Student: The target is a DUF3194 domain-containing protein, with this sequence: MSTSDSTDEQADEPTDEEVVQTAAEAAEGLIFSRYKQSDVRDMDVTVSFEDGVLEVDVYLNAPEQDDGADPDEVADEAARTAREAVDDLFGE

The starting nanobody is: EVQLVESGGGLVQPGGSLRLSCAASGFLFDPVTMSWVRQAPGKGLEWVATISFDGKITDYVDSVQGRFTISRDNAKKSLYLQMNSLRAEDTAVYYCARYQNNLLPEEELERKRGQGTLVTVSS

Co-folded model of the target and the binder:
């Protein structure tokens, strides 16, 4: 009787590609909210989504700035932001 | 489905101005870094400008610095490029794109940008 609209597997469930892209874009977005594109020396955002498990790893090589931006802290924040964005994509 | 629709191109004299618009749909726009890129006749893609998700950081290719201004309105899911003091070398098709570091194969890049709007700067 109860075909549930509350299951995670309903018709508008994100695809694996959407999950990976959402995570990557969110991590990159956080980084570029702190650094101009031309100021970043190197950046690598690695995202995998396998068997429902999301892994996000962010490498950032950018100058330390006088305003307190620490690239390692920004990379950690970017990874957290990516995970939060994917959580939001799966919604309610 | 992801859609990016550019508008505002046209024919303009050197020294003139145009404002390009890009309407986005089919993806979560607010956290996404956005860019304008352009392609002059017979040439490859050239990055023009990038804007952070909150609009606070912008960056431009040297040839347009001081003449072009990128902006966004997240409530309207829209990206803009104000182009002032236009020159003949600015003639190109302009594309709105989601930012992409370390360019992917051209096929994937084409999927991440709109169809373009033509800007012609000519006497």
């Amino acid at each position: 009787m109860s075909t549930s609209d509350s299951t995670d597997e309903q018709a508008d469930e994100p695809t694996d590609e959407e999950v990976v892209q959402t995570a990557a874009e969110a991590a990159e977005g956080l980084i570029f909210s702190r650094y101009k594109q031309s100021d970043v020396r190197d950046m690598d955002v690695t995202v995998s989504f396998e068997d429902g498990v999301l892994e996000v790893d962010v490498y950032l090589n950018a100058p330390e700035q006088d305003d307190g931006a620490d690239p390692d802290e920004v990379a950690d924040e970017a990874a957290r932001t990516a995970r939060e964005a994917v959580d939001d994509l799966f919604g309610e | 489905e992801v859609q990016l629709v550019e508008s505002g191109g046209g024919l303009v004299q050197p020294g003139g101005s145009l404002r390009l618009s890009c309407a986005a749909s089919g993806f979560l726009f607010d956290p996404v870094t956005m860019s304008w890129v352009r392609q002059a006749p017979g040439k490859g893609l050239e990055w023009v400008a990038t804007i952070s998700f909150d609009g606070k950081i912008t960056d431009y290719v040297d040839s347009v610095q001081g003449r072009f201004t990128i902006s966004r309105d997240n409530a309207k899911k829209s990206l803009y490029l104000q182009m002032n003091s236009l020159r003949a070398e600015d003639t190109a098709v302009y594309y709105c794109a989601r930012y992409q570091n370390n360019l992917l194969p051209e096929e994937e890049l084409e999927r991440k940008r709109g169809q373009g709007t033509l800007v012609t700067v000519s006497s």

Tutor: All the structures here, and the effect of every mutation, are computed predictions rather than measurements.

Student: Numbering sequentially along each chain, the first mutant has phenylalanine in place of the binder's Tyr99 and leucine in place of Asn102, both in CDR3. What happens?

Tutor: Tyr99 rests against the target's Phe32 and Gln37, while Asn102 has no lasting contact. Predicted binding is about the same, so the starting design remains our reference. Phe99 keeps both partners and adds target Glu28, and a few contacts come and go elsewhere. The ring seems able to serve here without its hydroxyl.

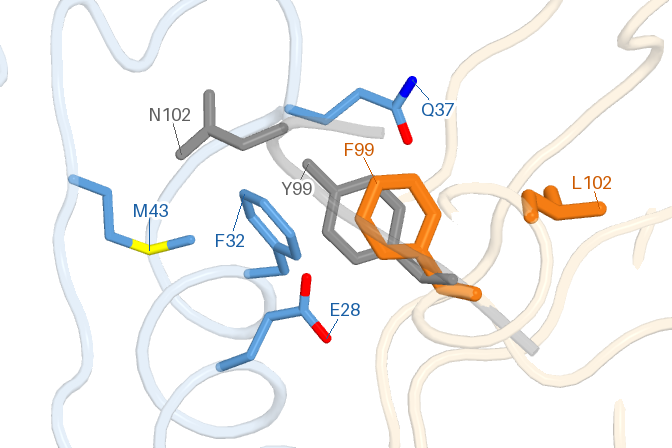
Phenylalanine in place of Tyr99 and leucine in place of Asn102, with old side chains gray, new ones orange, and target Glu28, Phe32, Gln37 and Met43 blue. Only one of the repeated predictions is pictured each time, with dashes for its possible hydrogen bonds; some don't hold up in repeat predictions, and the text doesn't count them.

Student: What about asparagine in place of Asp59?

Tutor: This CDR2 aspartate lies against target Lys36 and hydrogen-bonds to target Ser38, including its backbone. The predicted effect is strongly negative, and the binder can no longer be placed reliably. Asparagine is nearly the same size, so the likely loss is the carboxylate, which accepts hydrogen bonds well and complements the lysine's charge.

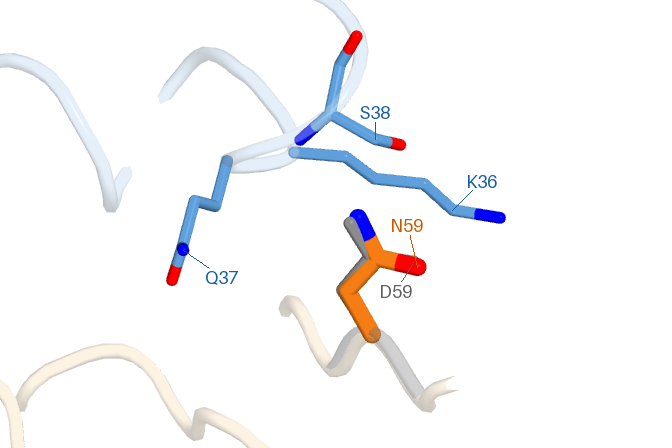
Asparagine in place of Asp59, overlaid on the reference pose, with target Lys36, Gln37 and Ser38.

Student: And histidine in place of Val32, in CDR1?

Tutor: Val32 sits against Glu25 on a target helix. Predicted binding is much weaker, with no dependable bound arrangement. A larger, polar ring may not fit the space that suits a compact valine.

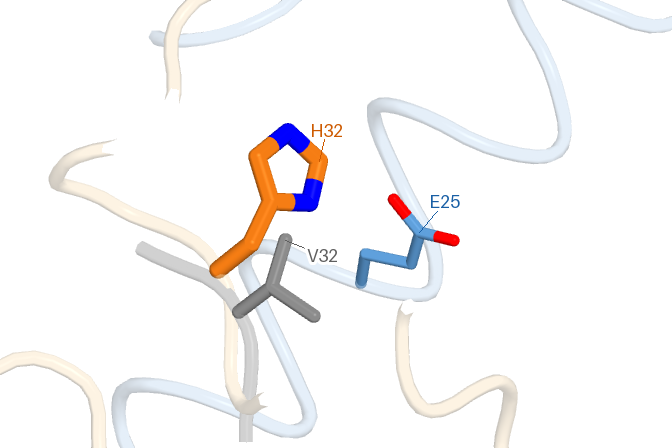
Histidine in place of Val32, with target Glu25.

Student: Next door, what does tryptophan in place of Thr33 do?

Tutor: Thr33 leans on the target's Phe32. The mutation has a large negative predicted effect and leaves the binder's position uncertain. Two aromatic rings can pair well, but there is probably too little room for an indole this close to the helix.

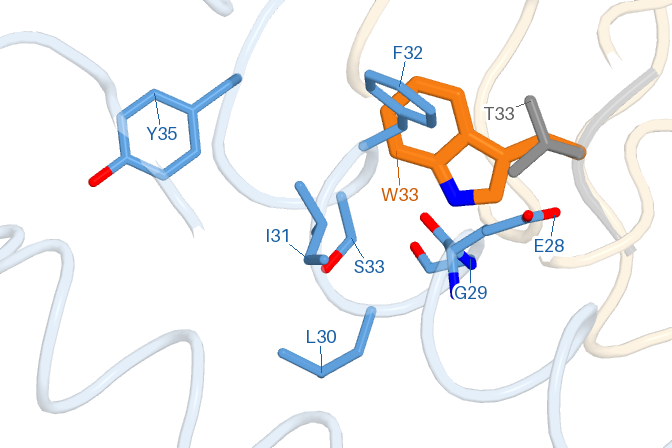
Tryptophan in place of Thr33, overlaid on the reference pose, with target residues including Glu28, Gly29 and Phe32.

Student: Suppose we combine threonine in place of Phe53, histidine in place of Asp59 and alanine in place of Lys112?

Tutor: Phe53, in CDR2, covers target Gly29 and Ser33. Asp59 holds the target's Lys36 and Ser38, and Lys112, in CDR3, grazes target Gln21. Predicted binding becomes far weaker, and no convincing complex emerges. Losing Asp59 could be enough, given the asparagine mutant, but the three effects cannot be separated.

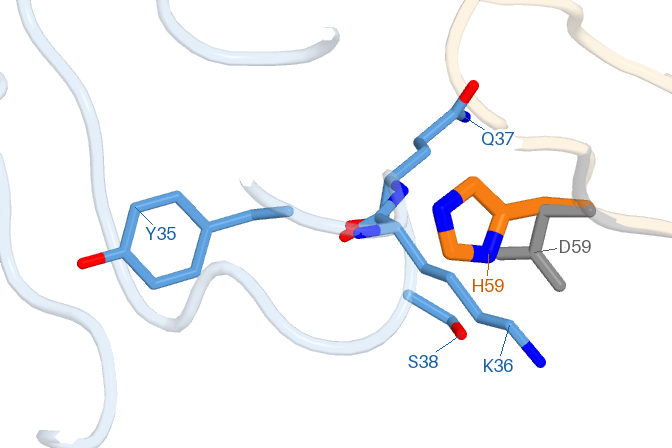
Histidine in place of Asp59, overlaid on the reference pose, with target Tyr35, Lys36, Gln37 and Ser38.

Student: How about leucine in place of Pro31 with tryptophan in place of Ile57?

Tutor: Pro31, in CDR1, only brushes target Glu25 and Gly29, whereas Ile57, in CDR2, nestles against target Ser33, Arg34, Tyr35 and Lys36. The predicted effect is strongly negative, without a trustworthy placement. Tryptophan may be too bulky where the target's helix gives way to a loop, though replacing the proline could also matter.

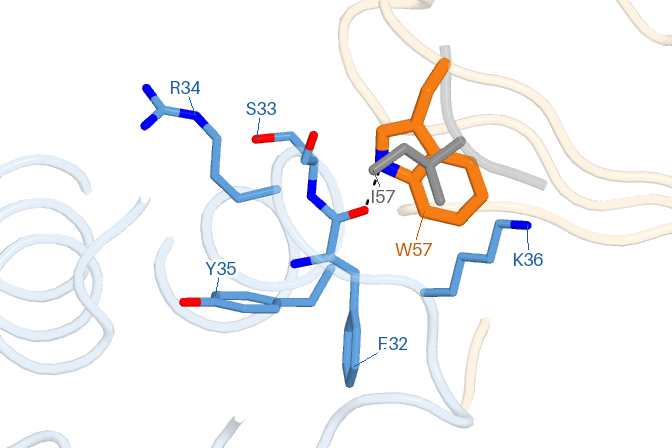
Tryptophan in place of Ile57, with the target stretch from Phe32 to Lys36.

Student: What follows from aspartate in place of Thr58?

Tutor: Thr58, in CDR2, makes only glancing contact with target Lys36. Predicted binding is essentially unchanged, and the reference stays. The aspartate's contact is just as faint, so an opposite charge near that lysine apparently adds little from this position.

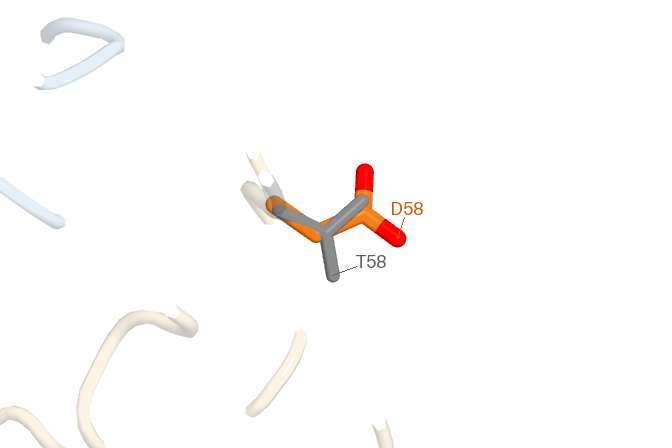
Aspartate in place of Thr58, with no target residue near enough to be drawn.

Student: Now take histidine in place of Ser52, histidine in place of Asp59 and lysine in place of Arg98.

Tutor: Ser52, in CDR2, lightly touches target Phe32 and Ser33. Asp59 bonds to target Ser38, and Arg98, in CDR3, forms a salt bridge with target Glu25. This mutant's predicted binding is much weaker, and its placement is unresolved. Crowding at position 52, the missing carboxylate and lysine's shorter reach could each contribute.

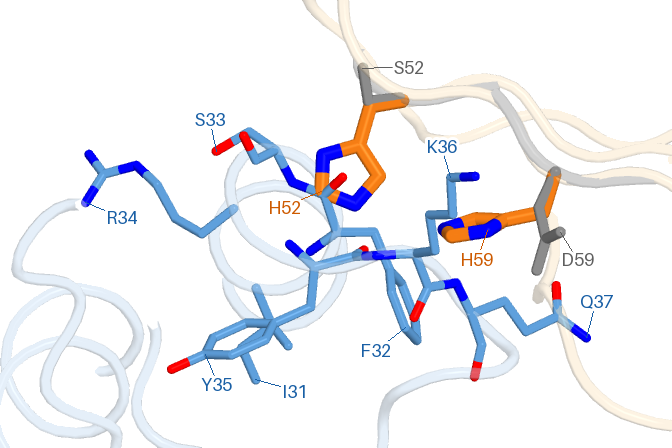
Histidines in place of Ser52 and Asp59, overlaid on the reference pose, with the target stretch from Ile31 to Gln37.

Student: And isoleucine in place of Ser52, alone?

Tutor: The serine just skims target Phe32 and Ser33. Replacing it has a large negative predicted effect, with no reliable complex to inspect. A lightly touching residue can still occupy a tight space, and a branched hydrophobic side chain may not fit this one.

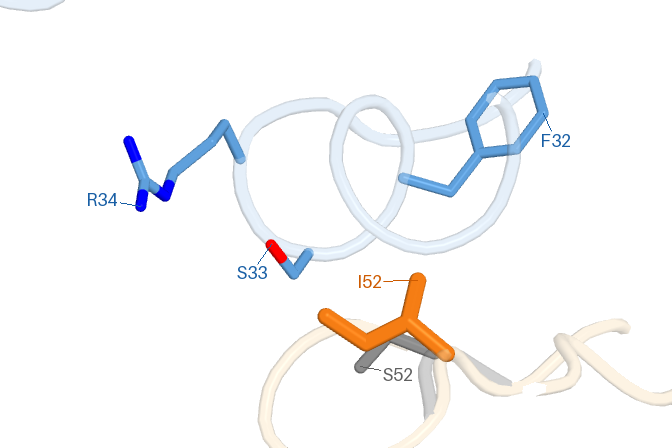
Isoleucine in place of Ser52, overlaid on the reference pose, with target Phe32, Ser33 and Arg34.

Student: What about tyrosine in place of Pro31, tyrosine in place of Thr58 and valine in place of Tyr99?

Tutor: Pro31 grazes target Glu25 and Gly29, Thr58 grazes target Lys36, and Tyr99 rests on target Phe32 and Gln37. Predicted binding is much stronger, and this mutant becomes the reference, carrying all three mutations.

Tyr31 lies across target Ala26, Thr81, Ala85 and Asp88, and hydrogen-bonds to that aspartate. Tyr58 and Val99 hardly engage. The binder's Leu28 gains target Ala85 and its Phe53 gains target Leu30, while its Thr33, Trp47 and Thr50 lose their hold on target Phe32 or Gln37. Tyr31 is a plausible contributor, since small alanines leave room for a ring whose hydroxyl can reach the carboxylate, but this mutant does not isolate it.

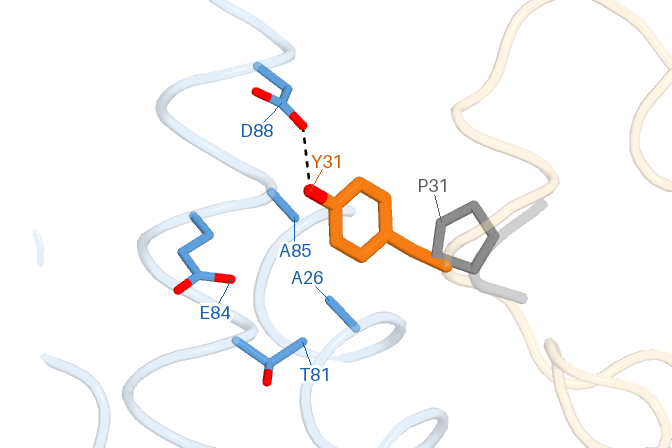
Tyrosine in place of Pro31, with target Ala26, Thr81, Glu84, Ala85 and Asp88.

Student: On that reference, what do tryptophan in place of Ile57 and asparagine in place of Gln100 do?

Tutor: Ile57 now sits against target Ser33 and Lys36, and Gln100, in CDR3, skims target Gln21, Glu25, Glu28 and Phe32. The predicted effect is strongly negative. Trp57 keeps only the lysine, while Asn100 settles against target Phe32. Both mutants containing Trp57 fare poorly, which suggests a shape mismatch, although each has a second mutation.

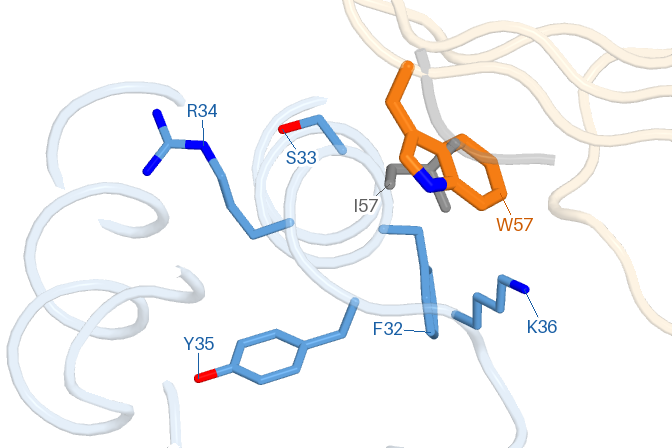
Tryptophan in place of Ile57, with target Phe32, Ser33, Arg34, Tyr35 and Lys36.

Student: And tyrosine in place of Val99, returning to the starting residue?

Tutor: Val99 has only faint contact with target Glu28 and Gln37. With tyrosine, predicted binding is stronger, making this the reference. Tyr99 merely brushes target Gln37 in this model, so the contacts do not explain the gain. It does suggest that the earlier triple mutant gained despite its valine.

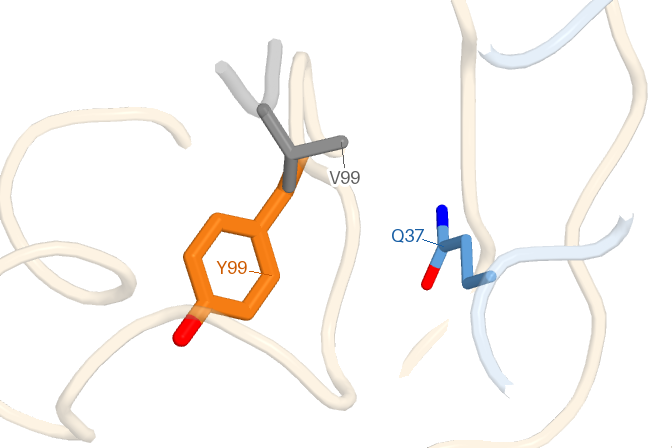
Tyrosine in place of Val99, with target Gln37.

Student: How does arginine in place of Asp30 fare, together with leucine in place of Gln100?

Tutor: Asp30, in CDR1, has no stable target partner, and Gln100 grazes target Glu28 and Gln37. The predicted effect is about neutral, so neither mutation is kept. Arg30 does form a salt bridge with target Asp88, and Leu100 rests on target Glu25 and Glu28. Perhaps the cost of displacing water from charged groups offsets these contacts.

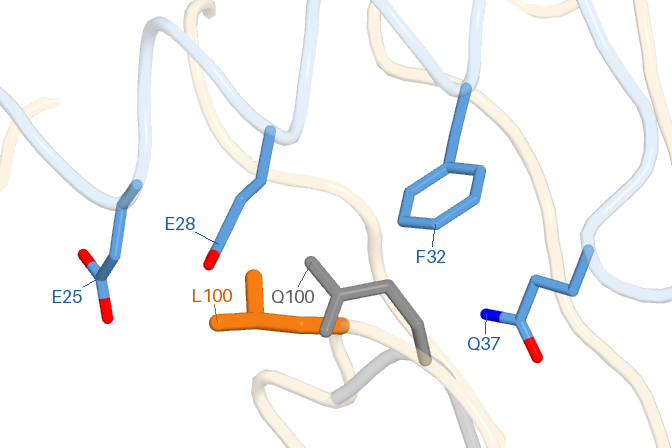
Leucine in place of Gln100, with target Glu25, Glu28, Phe32 and Gln37.

Student: Consider methionine in place of Leu28, threonine in place of Ser52 and histidine in place of Gln100.

Tutor: Leu28, in CDR1, meets target Ala85 and Leu89, Ser52 now presses on target Ser33, and Gln100 remains peripheral. Predicted binding turns far weaker. Met28 trades target Ala85 for Asp88, Thr52 loosens from target Ser33, and His100 finds no steady partner. A poorer fit at position 28 or 52 is plausible, but no single mutation can be blamed.

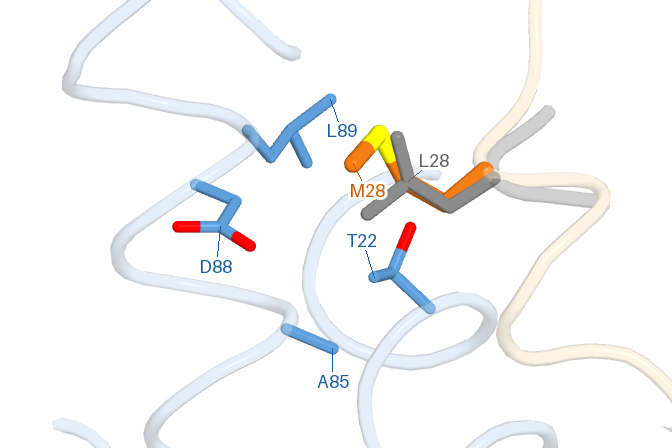
Methionine in place of Leu28, with target Thr22, Ala85, Asp88 and Leu89.

Student: What of asparagine in place of Thr33, asparagine in place of Phe53 and tyrosine in place of Asp59?

Tutor: In this reference, Thr33 skims target Glu28, Gly29 and Phe32. Phe53 covers target Gly29, Leu30 and Ser33, and Asp59 just reaches target Lys36. Together the mutations have a large negative predicted effect. Asn33 hydrogen-bonds to the backbone of target Glu28, and Tyr59 to target Gln37, while Asn53 retains only target Gly29. The new bonds may not make up for the lost charge or altered packing.

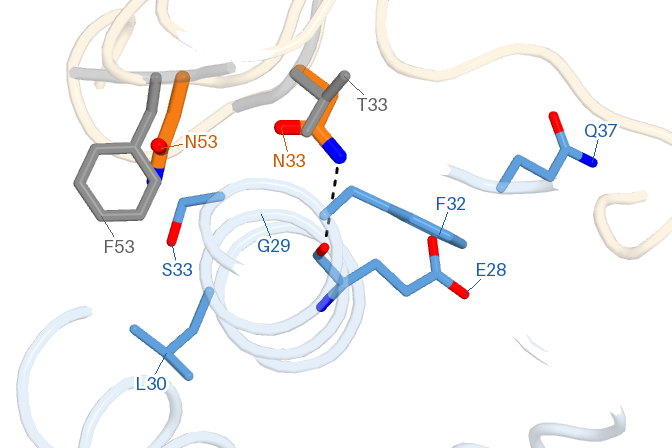
Asparagines in place of Thr33 and Phe53, with target Glu28, Gly29, Leu30, Phe32, Ser33 and Gln37.

Student: And threonine in place of Phe53 with asparagine in place of Pro105?

Tutor: Phe53 spans target Gly29, Leu30 and Ser33, while Pro105, in CDR3, has no persistent contact. The predicted effect is positive, and both mutations enter the reference. Thr53 sits against only target Gly29, Asn105 finds no steady partner, and the binder's Leu28 adds target Asp88. These contacts offer no clear explanation, and either mutation could be responsible. The large ring at position 53 appears dispensable in this setting.

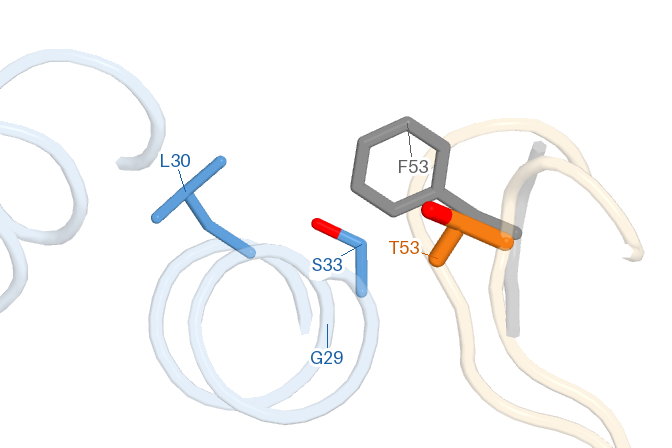
Threonine in place of Phe53, with target Gly29, Leu30 and Ser33.

Student: What does arginine in place of Leu28 do?

Tutor: Leu28 lies against target Ala85, Asp88 and Leu89. Much weaker predicted binding results. Arg28 rests on the aspartate and hydrogen-bonds to its backbone, but gives up the alanine and leucine. That hydrophobic patch seems to be worth more than the added polar contact.

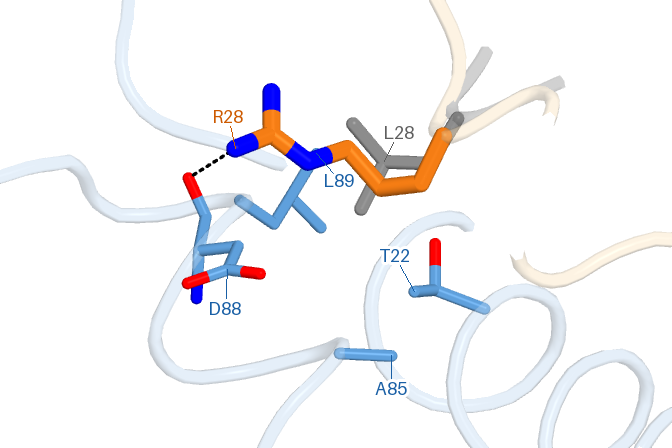
Arginine in place of Leu28, with target Thr22, Ala85, Asp88 and Leu89.

Student: What about isoleucine in place of Ser52 on the current reference?

Tutor: Here Ser52 lightly touches target Phe32 and Ser33. The predicted effect is again strongly negative, and the binder has no well-defined position. The same result in two backgrounds supports the idea of a site with little spare room.

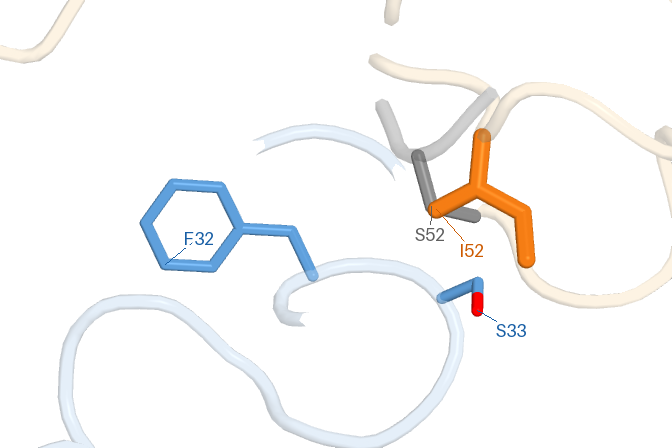
Isoleucine in place of Ser52, with target Phe32 and Ser33.

Student: Which design ranks highest overall?

Tutor: The one with tyrosine in place of Pro31, threonine in place of Phe53, tyrosine in place of Thr58 and asparagine in place of Pro105. Its predicted binding is much stronger than the starting design's, and its interface is modelled with confidence. Its sequence is: EVQLVESGGGLVQPGGSLRLSCAASGFLFDYVTMSWVRQAPGKGLEWVATISTDGKIYDYVDSVQGRFTISRDNAKKSLYLQMNSLRAEDTAVYYCARYQNNLLNEEELERKRGQGTLVTVSS

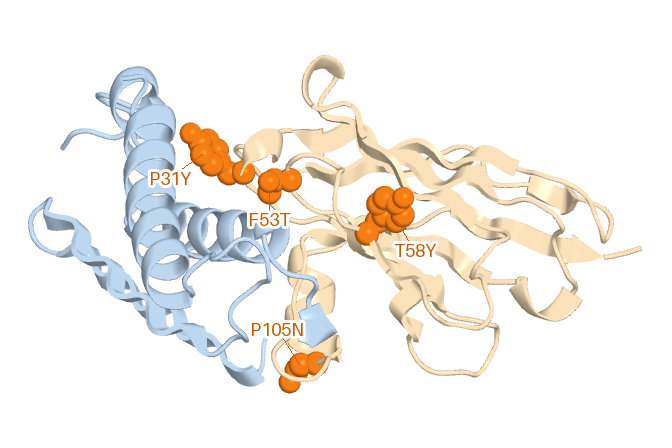
The whole final complex, with the target pale blue, the binder pale orange, and side chains that differ from the start as orange spheres.

Student: So what does this target want from a binder?

Tutor: The predictions favor hydrophobic cover from CDR1 on the target's helices. Leu28 lies on target Ala85, Asp88 and Leu89, and Tyr31 spans target Ala26, Thr81 and Ala85 while hydrogen-bonding to Asp88. Around target Glu25 they favor a compact Val32, accompanied by salt bridges from the binder's Arg98 and Lys112, though neither charge is tested alone.

Further along, the best design sets a modest Thr53 over target Gly29 and a branched Ile57 against the target's Ser33 to Lys36. Its Tyr99 meets target Phe32 and Gln37, a position where an aromatic ring outranks valine, and its Thr50 also rests on that glutamine. The predictions also favor keeping the binder's Ser52 small and its Asp59 acidic, although neither is a major contact in the final model.

They argue against bulk at binder positions 32, 33, 52 and probably 57, and against arginine at 28. They also give little reward for an extra hydrogen bond or salt bridge in itself, especially when it displaces close hydrophobic packing.